# Designing an antibody against a Streptomyces protein

The target is a peptidoglycan-binding domain-containing protein from Streptomyces.

Target sequence: TPTPTPPAADPDGPGTLREGATGPEVTELQERLLRIPDVYRDGSTSGRYDPALTAAVARFQLWYGIRGDETGVYGNDTRLALESRTAPVVD

Starting Fv, with heavy (HC) and light (LC) chains each numbered sequentially: VH: QVQLQQWGAGLLKPSETLSLTCGVYGESVSGNHWSWVRQPPGKRLEWIGEINQYGHTIYHPSLKSRVTISLDMSKNQFSLNLTSVTAADTAVYFCARSRWPGIEGSGPWGQGTLVTVSS VL: DIQMTQSPSFVSASVGDRVTITCRASQGIAKFVAWYQQKPGKAPKLVIYAGSKLQSGVPSRFSGSGSGTEFTLTISSLQPEDFATYYCQHLGIYTSFGQGTKLEIK

Backbone model:
Amino acid sequence: TPTPTPPAADPDGPGTLREGATGPEVTELQERLLRIPDVYRDGSTSGRYDPALTAAVARFQLWYGIRGDETGVYGNDTRLALESRTAPVVD
Amino acid sequence: QVQLQQWGAGLLKPSETLSLTCGVYGESVSGNHWSWVRQPPGKRLEWIGEINQYGHTIYHPSLKSRVTISLDMSKNQFSLNLTSVTAADTAVYFCARSRWPGIEGSGPWGQGTLVTVSS
Amino acid sequence: DIQMTQSPSFVSASVGDRVTITCRASQGIAKFVAWYQQKPGKAPKLVIYAGSKLQSGVPSRFSGSGSGTEFTLTISSLQPEDFATYYCQHLGIYTSFGQGTKLEIK
């Protein structure tokens, strides 16, 4: 039997989300972006990483100076910046 | 190496408009966010707002109706206008750089301008 | 919005002492806290960011720790130049500062 293959390296790091992704992590991304002024106007919490979400992520990256991730891709640097600005709600 | 120097009138009467300018030296304003923070005498620092190179602003909700932050790319400066001042606006006002806002904190800062609103 | 509460408000200490200042956030903010030192008549100076990362040029006797809602700034051996007021700041949107801790020489 072949040697177990480690998970494919994500070029932007573990937990990266990009266009085509679905699920609760995408919903969380959408909810956080809606809290940032003017980045994701009329956006949704669909749980689908669609082209509108790609554009919103790119806009967040550009406006907030995030340079460590591919444009429009929610990688480690973008996640850190967004999470720091939208600290978890614990109510 | 990056330095911020600020200027503007320090003595105002009620209802006037506070106007301060921050000059940025050693770096272009186009690469960062730029913020204003104030400190009333003997009290904590209060964030006022920020602006980026694309003119996008975020203001503290309590001040949003009176505050304007502007960027002048040609002069490498950014400015603060606060309308309809009252004695409650008396404070030392600071400009600051926020390279990665939300991550790196703010710095360097301008030297501060004491603004006094008298009756 | 998130409130930052510092304790103690005032510390009287001697050169060589170890001092710990605490900052509590009203909601969880992970590690997204900065600490500043401010001397009278001067602008604040960034000391610690992202909870524990030391700003360039800041002496290693300063350290930060904590996550979630409780954060500390520690000075392991006070020097004369460390007497100042210290502020924490949450780094989220509509950021805010703690009320400050004044550190004075005993």

All structures and binding outcomes here are computed predictions, with no measured affinities behind them.

## Step 1

Q: Does the antibody bind better with HC Ile58→Phe?

A: No, predicted binding is worse. Neither this CDR-H2 variant nor the starting design can be placed reliably on the target, so contacts offer no explanation. The start remains the incumbent, the best design so far.

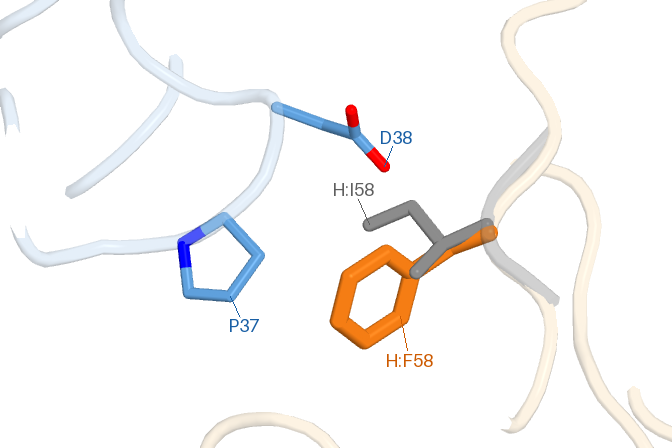
HC Ile58→Phe near target Pro37 and Asp38, with the old side chain gray, the new orange and target residues blue. The close-ups each come from a single predicted structure, whose polar contacts are dashed; some don't hold up in repeat predictions, and the text doesn't count them.

## Step 2

Q: Is HC Tyr54→Lys a help, a hindrance or neither?

A: A predicted hindrance, so it is dropped. A flexible cation replaces an aromatic ring in CDR-H2, and the binding position stays uncertain.

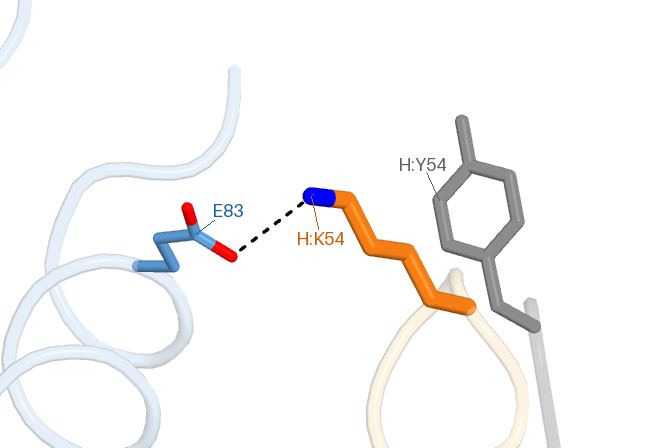
HC Tyr54→Lys with target Glu83.

## Step 3

Q: Does HC Tyr54→Ser reduce the hold on the target?

A: Yes, the predicted hold weakens, and the incumbent stays. Contacts are again unresolved, but the losses with lysine and serine suggest that the ring matters.

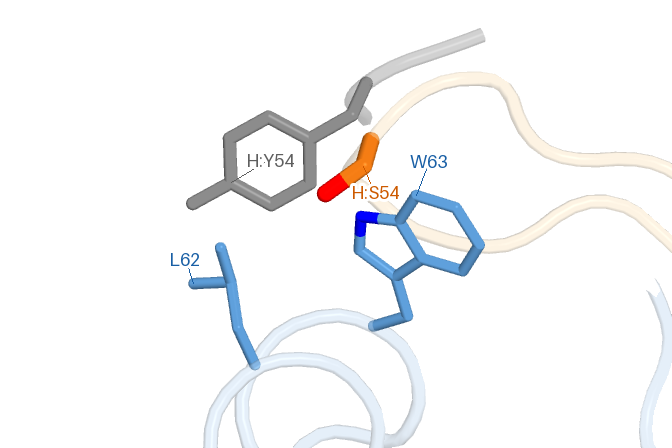
HC Tyr54→Ser with target Leu62 and Trp63.

## Step 4

Q: Does HC Trp100→Leu improve binding?

A: Yes, predicted binding improves, making this the incumbent. The antibody now has a credible placement, although Leu100, in CDR-H3, makes no consistent target contact. Perhaps the bulkier tryptophan obstructs the approach.

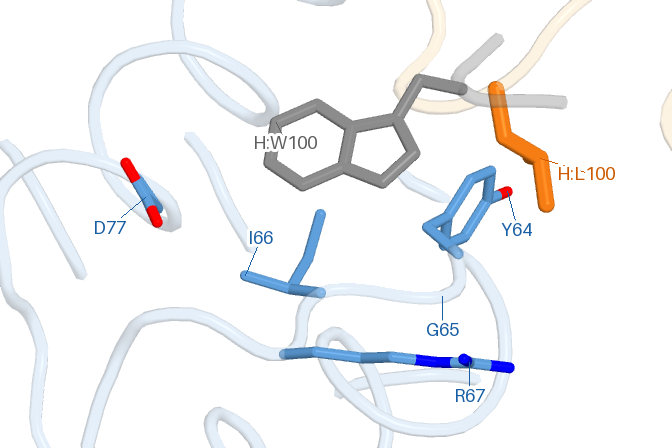
HC Trp100→Leu with target Tyr64, Gly65 and Ile66.

## Step 5

Q: What is the verdict on HC His56→Arg?

A: A large hindrance in the prediction, and it is discarded. In CDR-H2, His56 hydrogen-bonds to the backbone of target Pro37 and rests against Pro37, Asp38 and Trp63. With arginine, the placement becomes unreliable. Its long chain probably cannot replace that compact polar ring, despite the nearby acid.

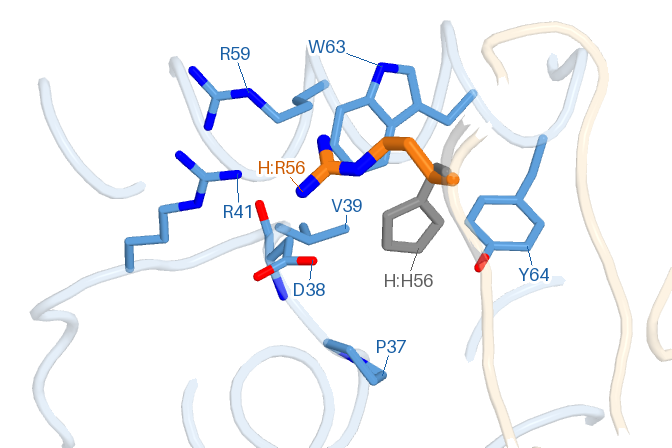
HC His56→Arg overlaid on the earlier pose, with target Pro37, Asp38 and Trp63.

## Step 6

Q: Does HC Glu50→Lys/His56→Met weaken the hold?

A: Yes, the predicted hold is much weaker, with no dependable binding position, so the incumbent stays. Lysine reverses a CDR-H2 charge that grazes target Tyr64, while methionine cannot donate the histidine's hydrogen bond. Either could be responsible.

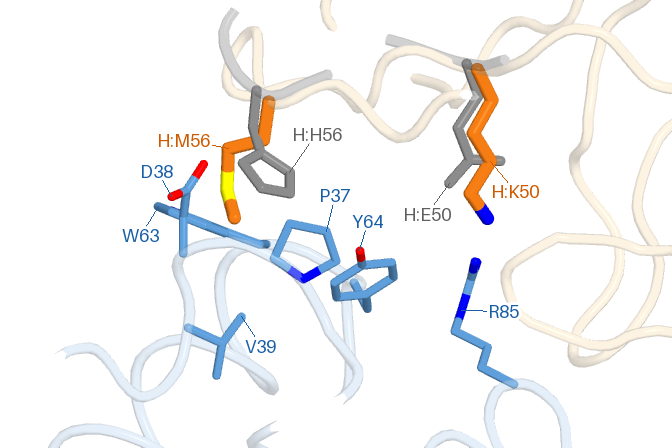
HC Glu50→Lys/His56→Met overlaid on the earlier pose, with target Pro37, Trp63 and Tyr64.

## Step 7

Q: Is binding better with HC Asn52→Asp/Tyr54→Leu?

A: No, it is predicted to be far worse, and both are dropped. In the incumbent's CDR-H2, Asn52 brushes target Trp63, and Tyr54 lies against Leu62 and Trp63. The variant has no clear placement. Adding charge and removing a ring may both suit this hydrophobic patch poorly.

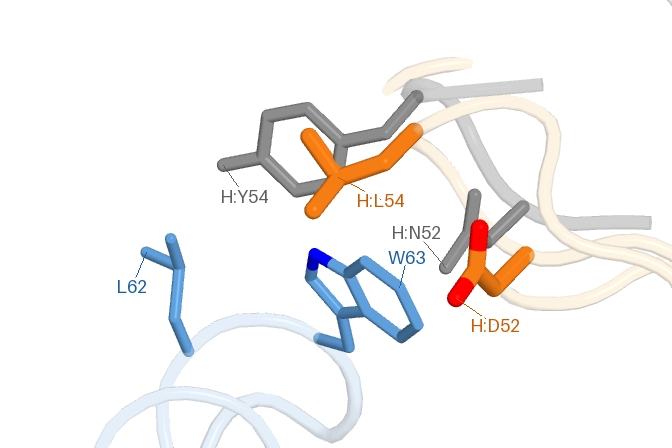
HC Asn52→Asp/Tyr54→Leu overlaid on the earlier pose, with target Leu62 and Trp63.

## Step 8

Q: Does HC Tyr54→Ile/HC Pro101→Arg/LC Tyr94→Gly help or hinder?

A: It greatly hinders predicted binding, and none is kept. Besides the Tyr54 ring, it replaces a CDR-H3 proline skimming target Tyr64 and a CDR-L3 tyrosine skimming Arg35 and Pro37. The placement becomes uncertain, and no single mutation can be blamed.

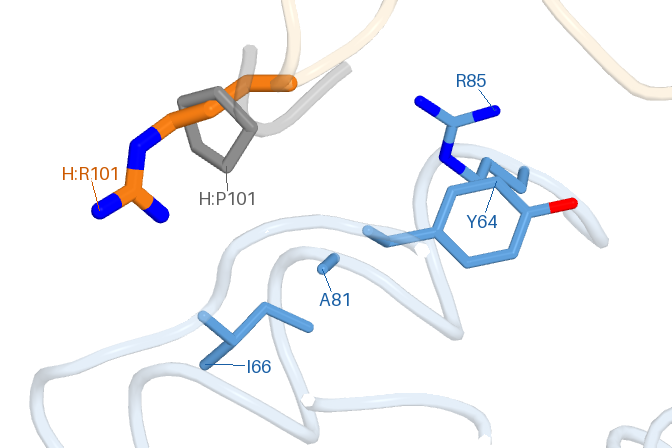
HC Pro101→Arg with target Tyr64, Ile66, Ala81 and Arg85.

## Step 9

Q: Does HC Ile103→Thr loosen the hold?

A: No, the predicted hold is about the same, so isoleucine stays. It has no consistent target contact from CDR-H3, and threonine only grazes target Arg85. LC Ile93 also loses contact with target Thr86, at little apparent cost.

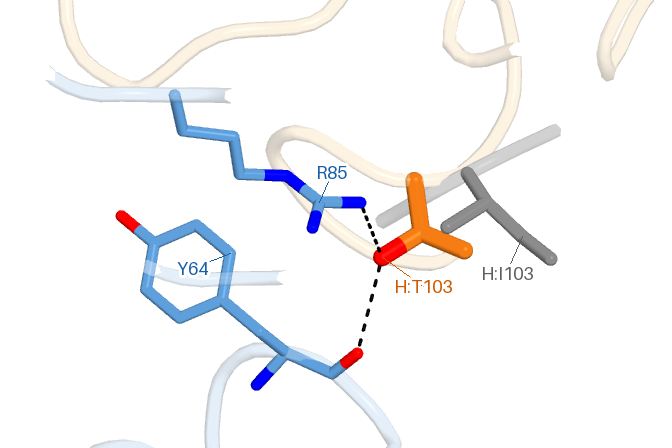
HC Ile103→Thr with target Tyr64 and Arg85.

## Step 10

Q: Does the antibody bind better with HC Leu100→Asn/Gly102→Leu?

A: No, predicted binding is far worse, and the incumbent stands. Neither original residue touches the target consistently, so lost contacts do not explain why the placement becomes unreliable. Losing a hydrophobic side chain or a flexible glycine might reshape CDR-H3.

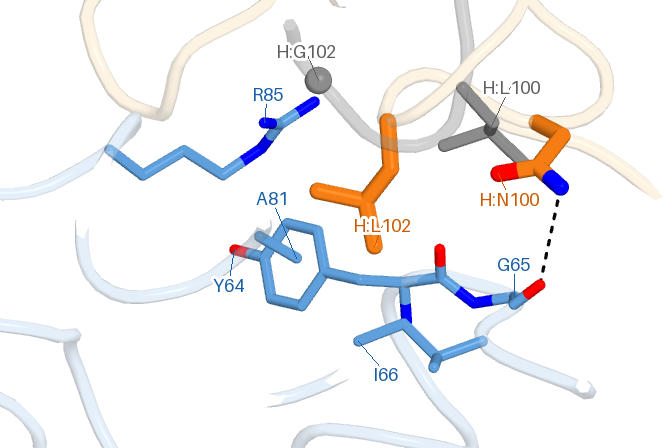
HC Leu100→Asn/Gly102→Leu with target Tyr64, Ile66 and Arg85.

## Step 11

Q: Is LC Tyr94→Ile a help, a hindrance or neither?

A: A large predicted hindrance, so tyrosine stays. It meets target Arg35 and Pro37 only lightly, yet isoleucine leaves the binding position in doubt. Such light contact hardly explains the loss; the ring may also support CDR-L3's shape.

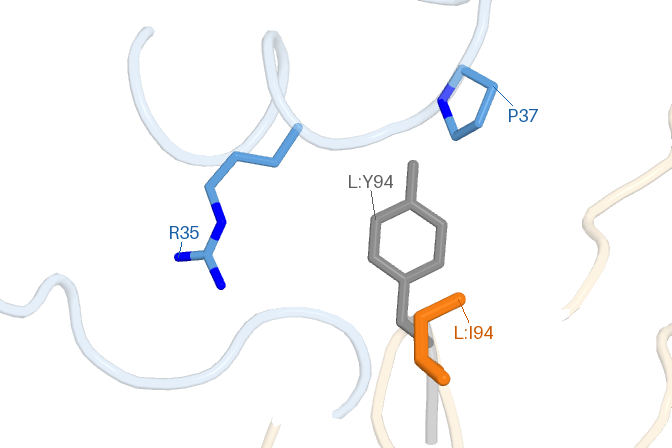
LC Tyr94→Ile with target Arg35 and Pro37.

## Step 12

Q: Does HC Ile103→Trp reduce the hold?

A: No, the predicted hold becomes firmer, giving a new incumbent. Tryptophan settles against target Leu80 and Ser84, although LC Ile93 loses target Thr86. The broad ring probably covers a helix surface beyond the reach of isoleucine or threonine.

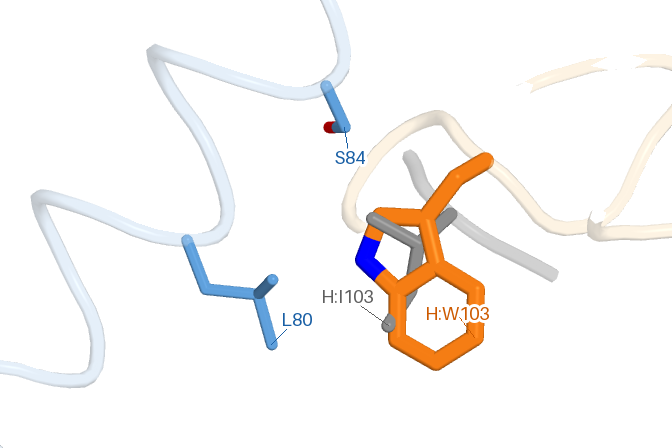
HC Ile103→Trp with target Leu80 and Ser84.

## Step 13

Q: Does HC Tyr54→Lys/HC Leu100→Tyr/LC Ile93→Phe improve binding?

A: No, predicted binding is worse, and all are dropped. The antibody docks differently. HC residue 54 leaves target Leu62 and Trp63, and HC residue 100 moves from target Tyr64 to Ala87. In CDR-L3, Ile93 contacts target Ile36, Pro37 and Arg85, with a backbone hydrogen bond to Arg85. Phe93 instead bonds to Tyr64's backbone and meets Ile66, Leu80 and Ala81. These new contacts apparently fail to compensate.

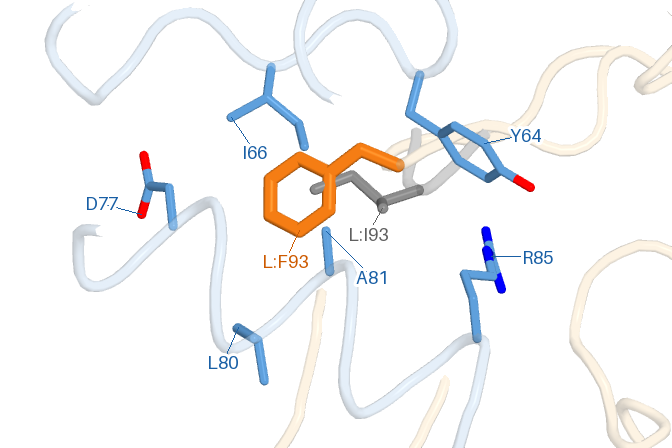
LC Ile93→Phe with target Tyr64, Ile66, Leu80 and Ala81.

## Step 14

Q: What is the verdict on HC Gly102→Asp/LC Phe32→Leu/LC Gly92→Leu?

A: A large predicted hindrance, leaving the incumbent unchanged. Phe32, in CDR-L1, rests on target Ser84, and both glycines skim Ser84 and Arg85. The variant cannot be placed reliably. Crowding or the missing ring could be the cause.

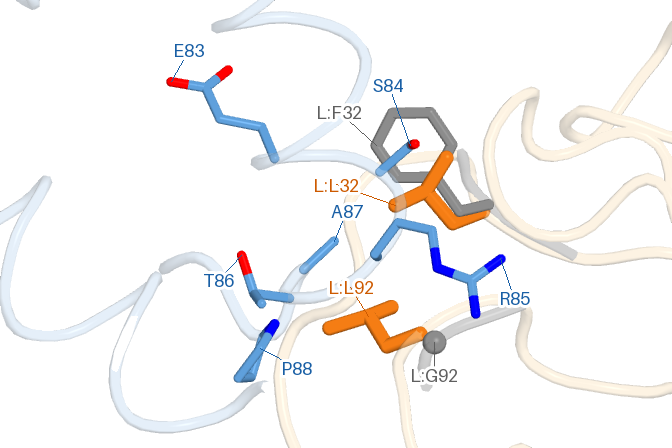
LC Phe32→Leu/Gly92→Leu overlaid on the earlier pose, with target Ser84 and Arg85.

## Step 15

Q: Does LC Gly92→Tyr weaken the hold?

A: No, the predicted hold is firmer, and this becomes the incumbent. Where glycine offers only glancing contact from CDR-L3, tyrosine lies along target Ser84, Arg85, Thr86 and Ala87. HC Pro101 gains a backbone hydrogen bond to target Arg85, while LC Gln27 loses target Pro88. The ring's wider coverage plausibly drives the gain.

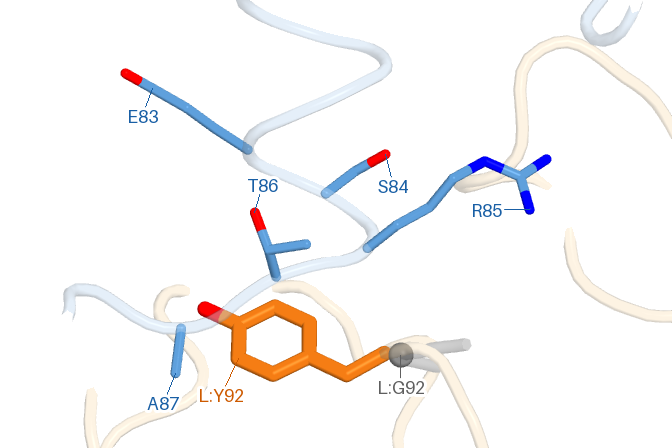
LC Gly92→Tyr with target Ser84, Arg85, Thr86 and Ala87.

## Step 16

Q: Is binding better with HC Tyr54→Phe?

A: No, predicted binding is about the same, and tyrosine is retained. Both rings lie against target Leu62 and Trp63, suggesting that the hydroxyl adds little.

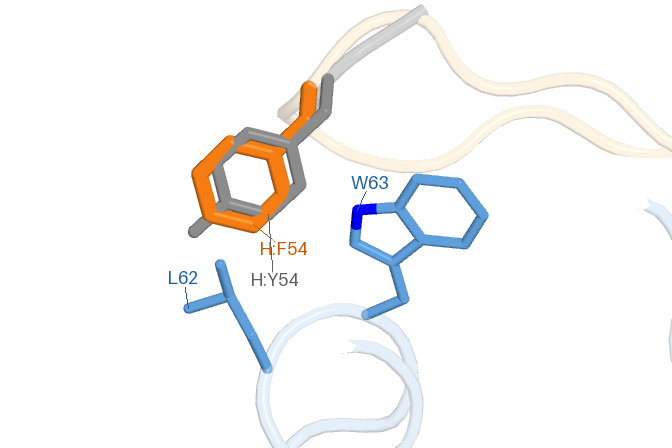
HC Tyr54→Phe with target Leu62 and Trp63.

## Step 17

Q: Does HC Ile58→Val/Pro101→Arg help or hinder?

A: It helps predicted binding, and both join the incumbent. The smaller valine keeps contact with target Pro37. Arginine gives up proline's contact with target Ala81 and only brushes Arg85, whose hydrogen bond passes from the backbone of HC residue 101 to that of Leu100. LC Phe32 loses target Leu80. These shifts do not clearly explain the gain, and neither mutation can claim it alone.

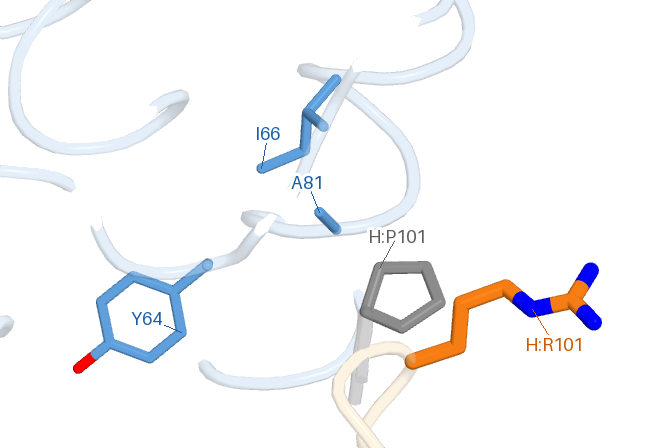
HC Pro101→Arg with target Tyr64, Ile66 and Ala81.

## Step 18

Q: Does HC Asn52→Tyr/HC Gly107→Glu/LC Ile29→Asn reduce the hold?

A: No, the predicted hold strengthens, and all are kept. HC residue 107 (CDR-H3) and LC residue 29 (CDR-L1) have no consistent target contact before or after. HC Tyr52 rests on target Tyr64, whereas asparagine only brushes Trp63.

HC Gln53 now contacts target Trp63 and forms a backbone-to-backbone hydrogen bond with it, while HC His33 loses its bond to that backbone and HC Tyr54 loses its Trp63 contact. HC His56 switches its hydrogen bond from target Pro37 to Tyr64. The new aromatic contact is a plausible contributor, but it is not tested alone.

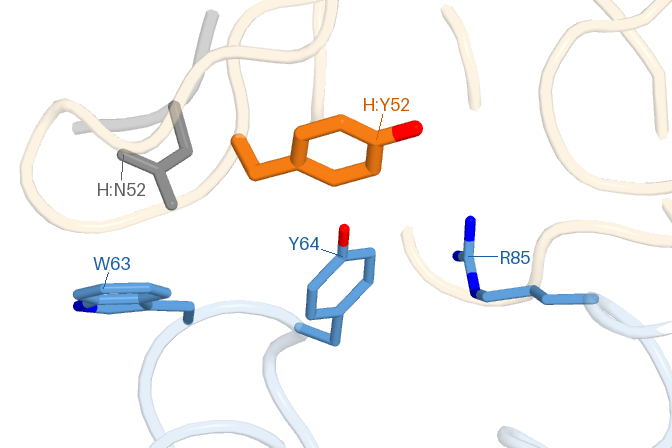
HC Asn52→Tyr with target Trp63, Tyr64 and Arg85.

## The resulting design

The design from step 18 is the best overall, with a confidently modelled interface and far better predicted binding than the start.

Final sequence: VH: QVQLQQWGAGLLKPSETLSLTCGVYGESVSGNHWSWVRQPPGKRLEWIGEIYQYGHTVYHPSLKSRVTISLDMSKNQFSLNLTSVTAADTAVYFCARSRLRGWEGSEPWGQGTLVTVSS VL: DIQMTQSPSFVSASVGDRVTITCRASQGNAKFVAWYQQKPGKAPKLVIYAGSKLQSGVPSRFSGSGSGTEFTLTISSLQPEDFATYYCQHLYIYTSFGQGTKLEIK

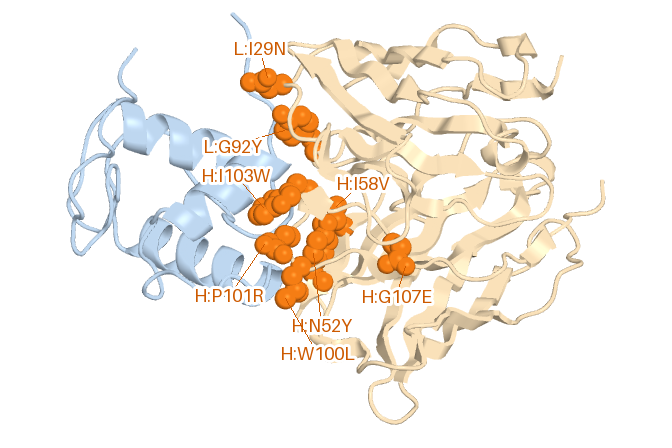
The final complex, with the target pale blue, the antibody pale orange and mutated side chains as orange spheres.

## What this target wants

The predictions favor rings around the target's helical Leu62, Trp63 and Tyr64. HC His33, Tyr52 and His56 gather at Tyr64, HC Gln53 bonds to Trp63's backbone, and HC position 54 covers Leu62, with tyrosine or phenylalanine faring alike when compared.

They also favor large aromatics from target Leu80 to Ala87, supplied by HC Trp103 and LC Tyr92, with LC Phe32 alongside. Aliphatic side chains suit the loop at target Pro37, which meets HC Val58 and LC Ile93. The backbones of HC Leu100 and LC Ile93 hydrogen-bond to target Arg85.

In the designs where they are tried, the predictions disfavor lysine or serine at HC 54, arginine at HC 56, phenylalanine at HC 58, tryptophan at HC 100 and isoleucine at LC 94. Replacing HC Gly102 also warrants caution, though that evidence comes only from combined mutations.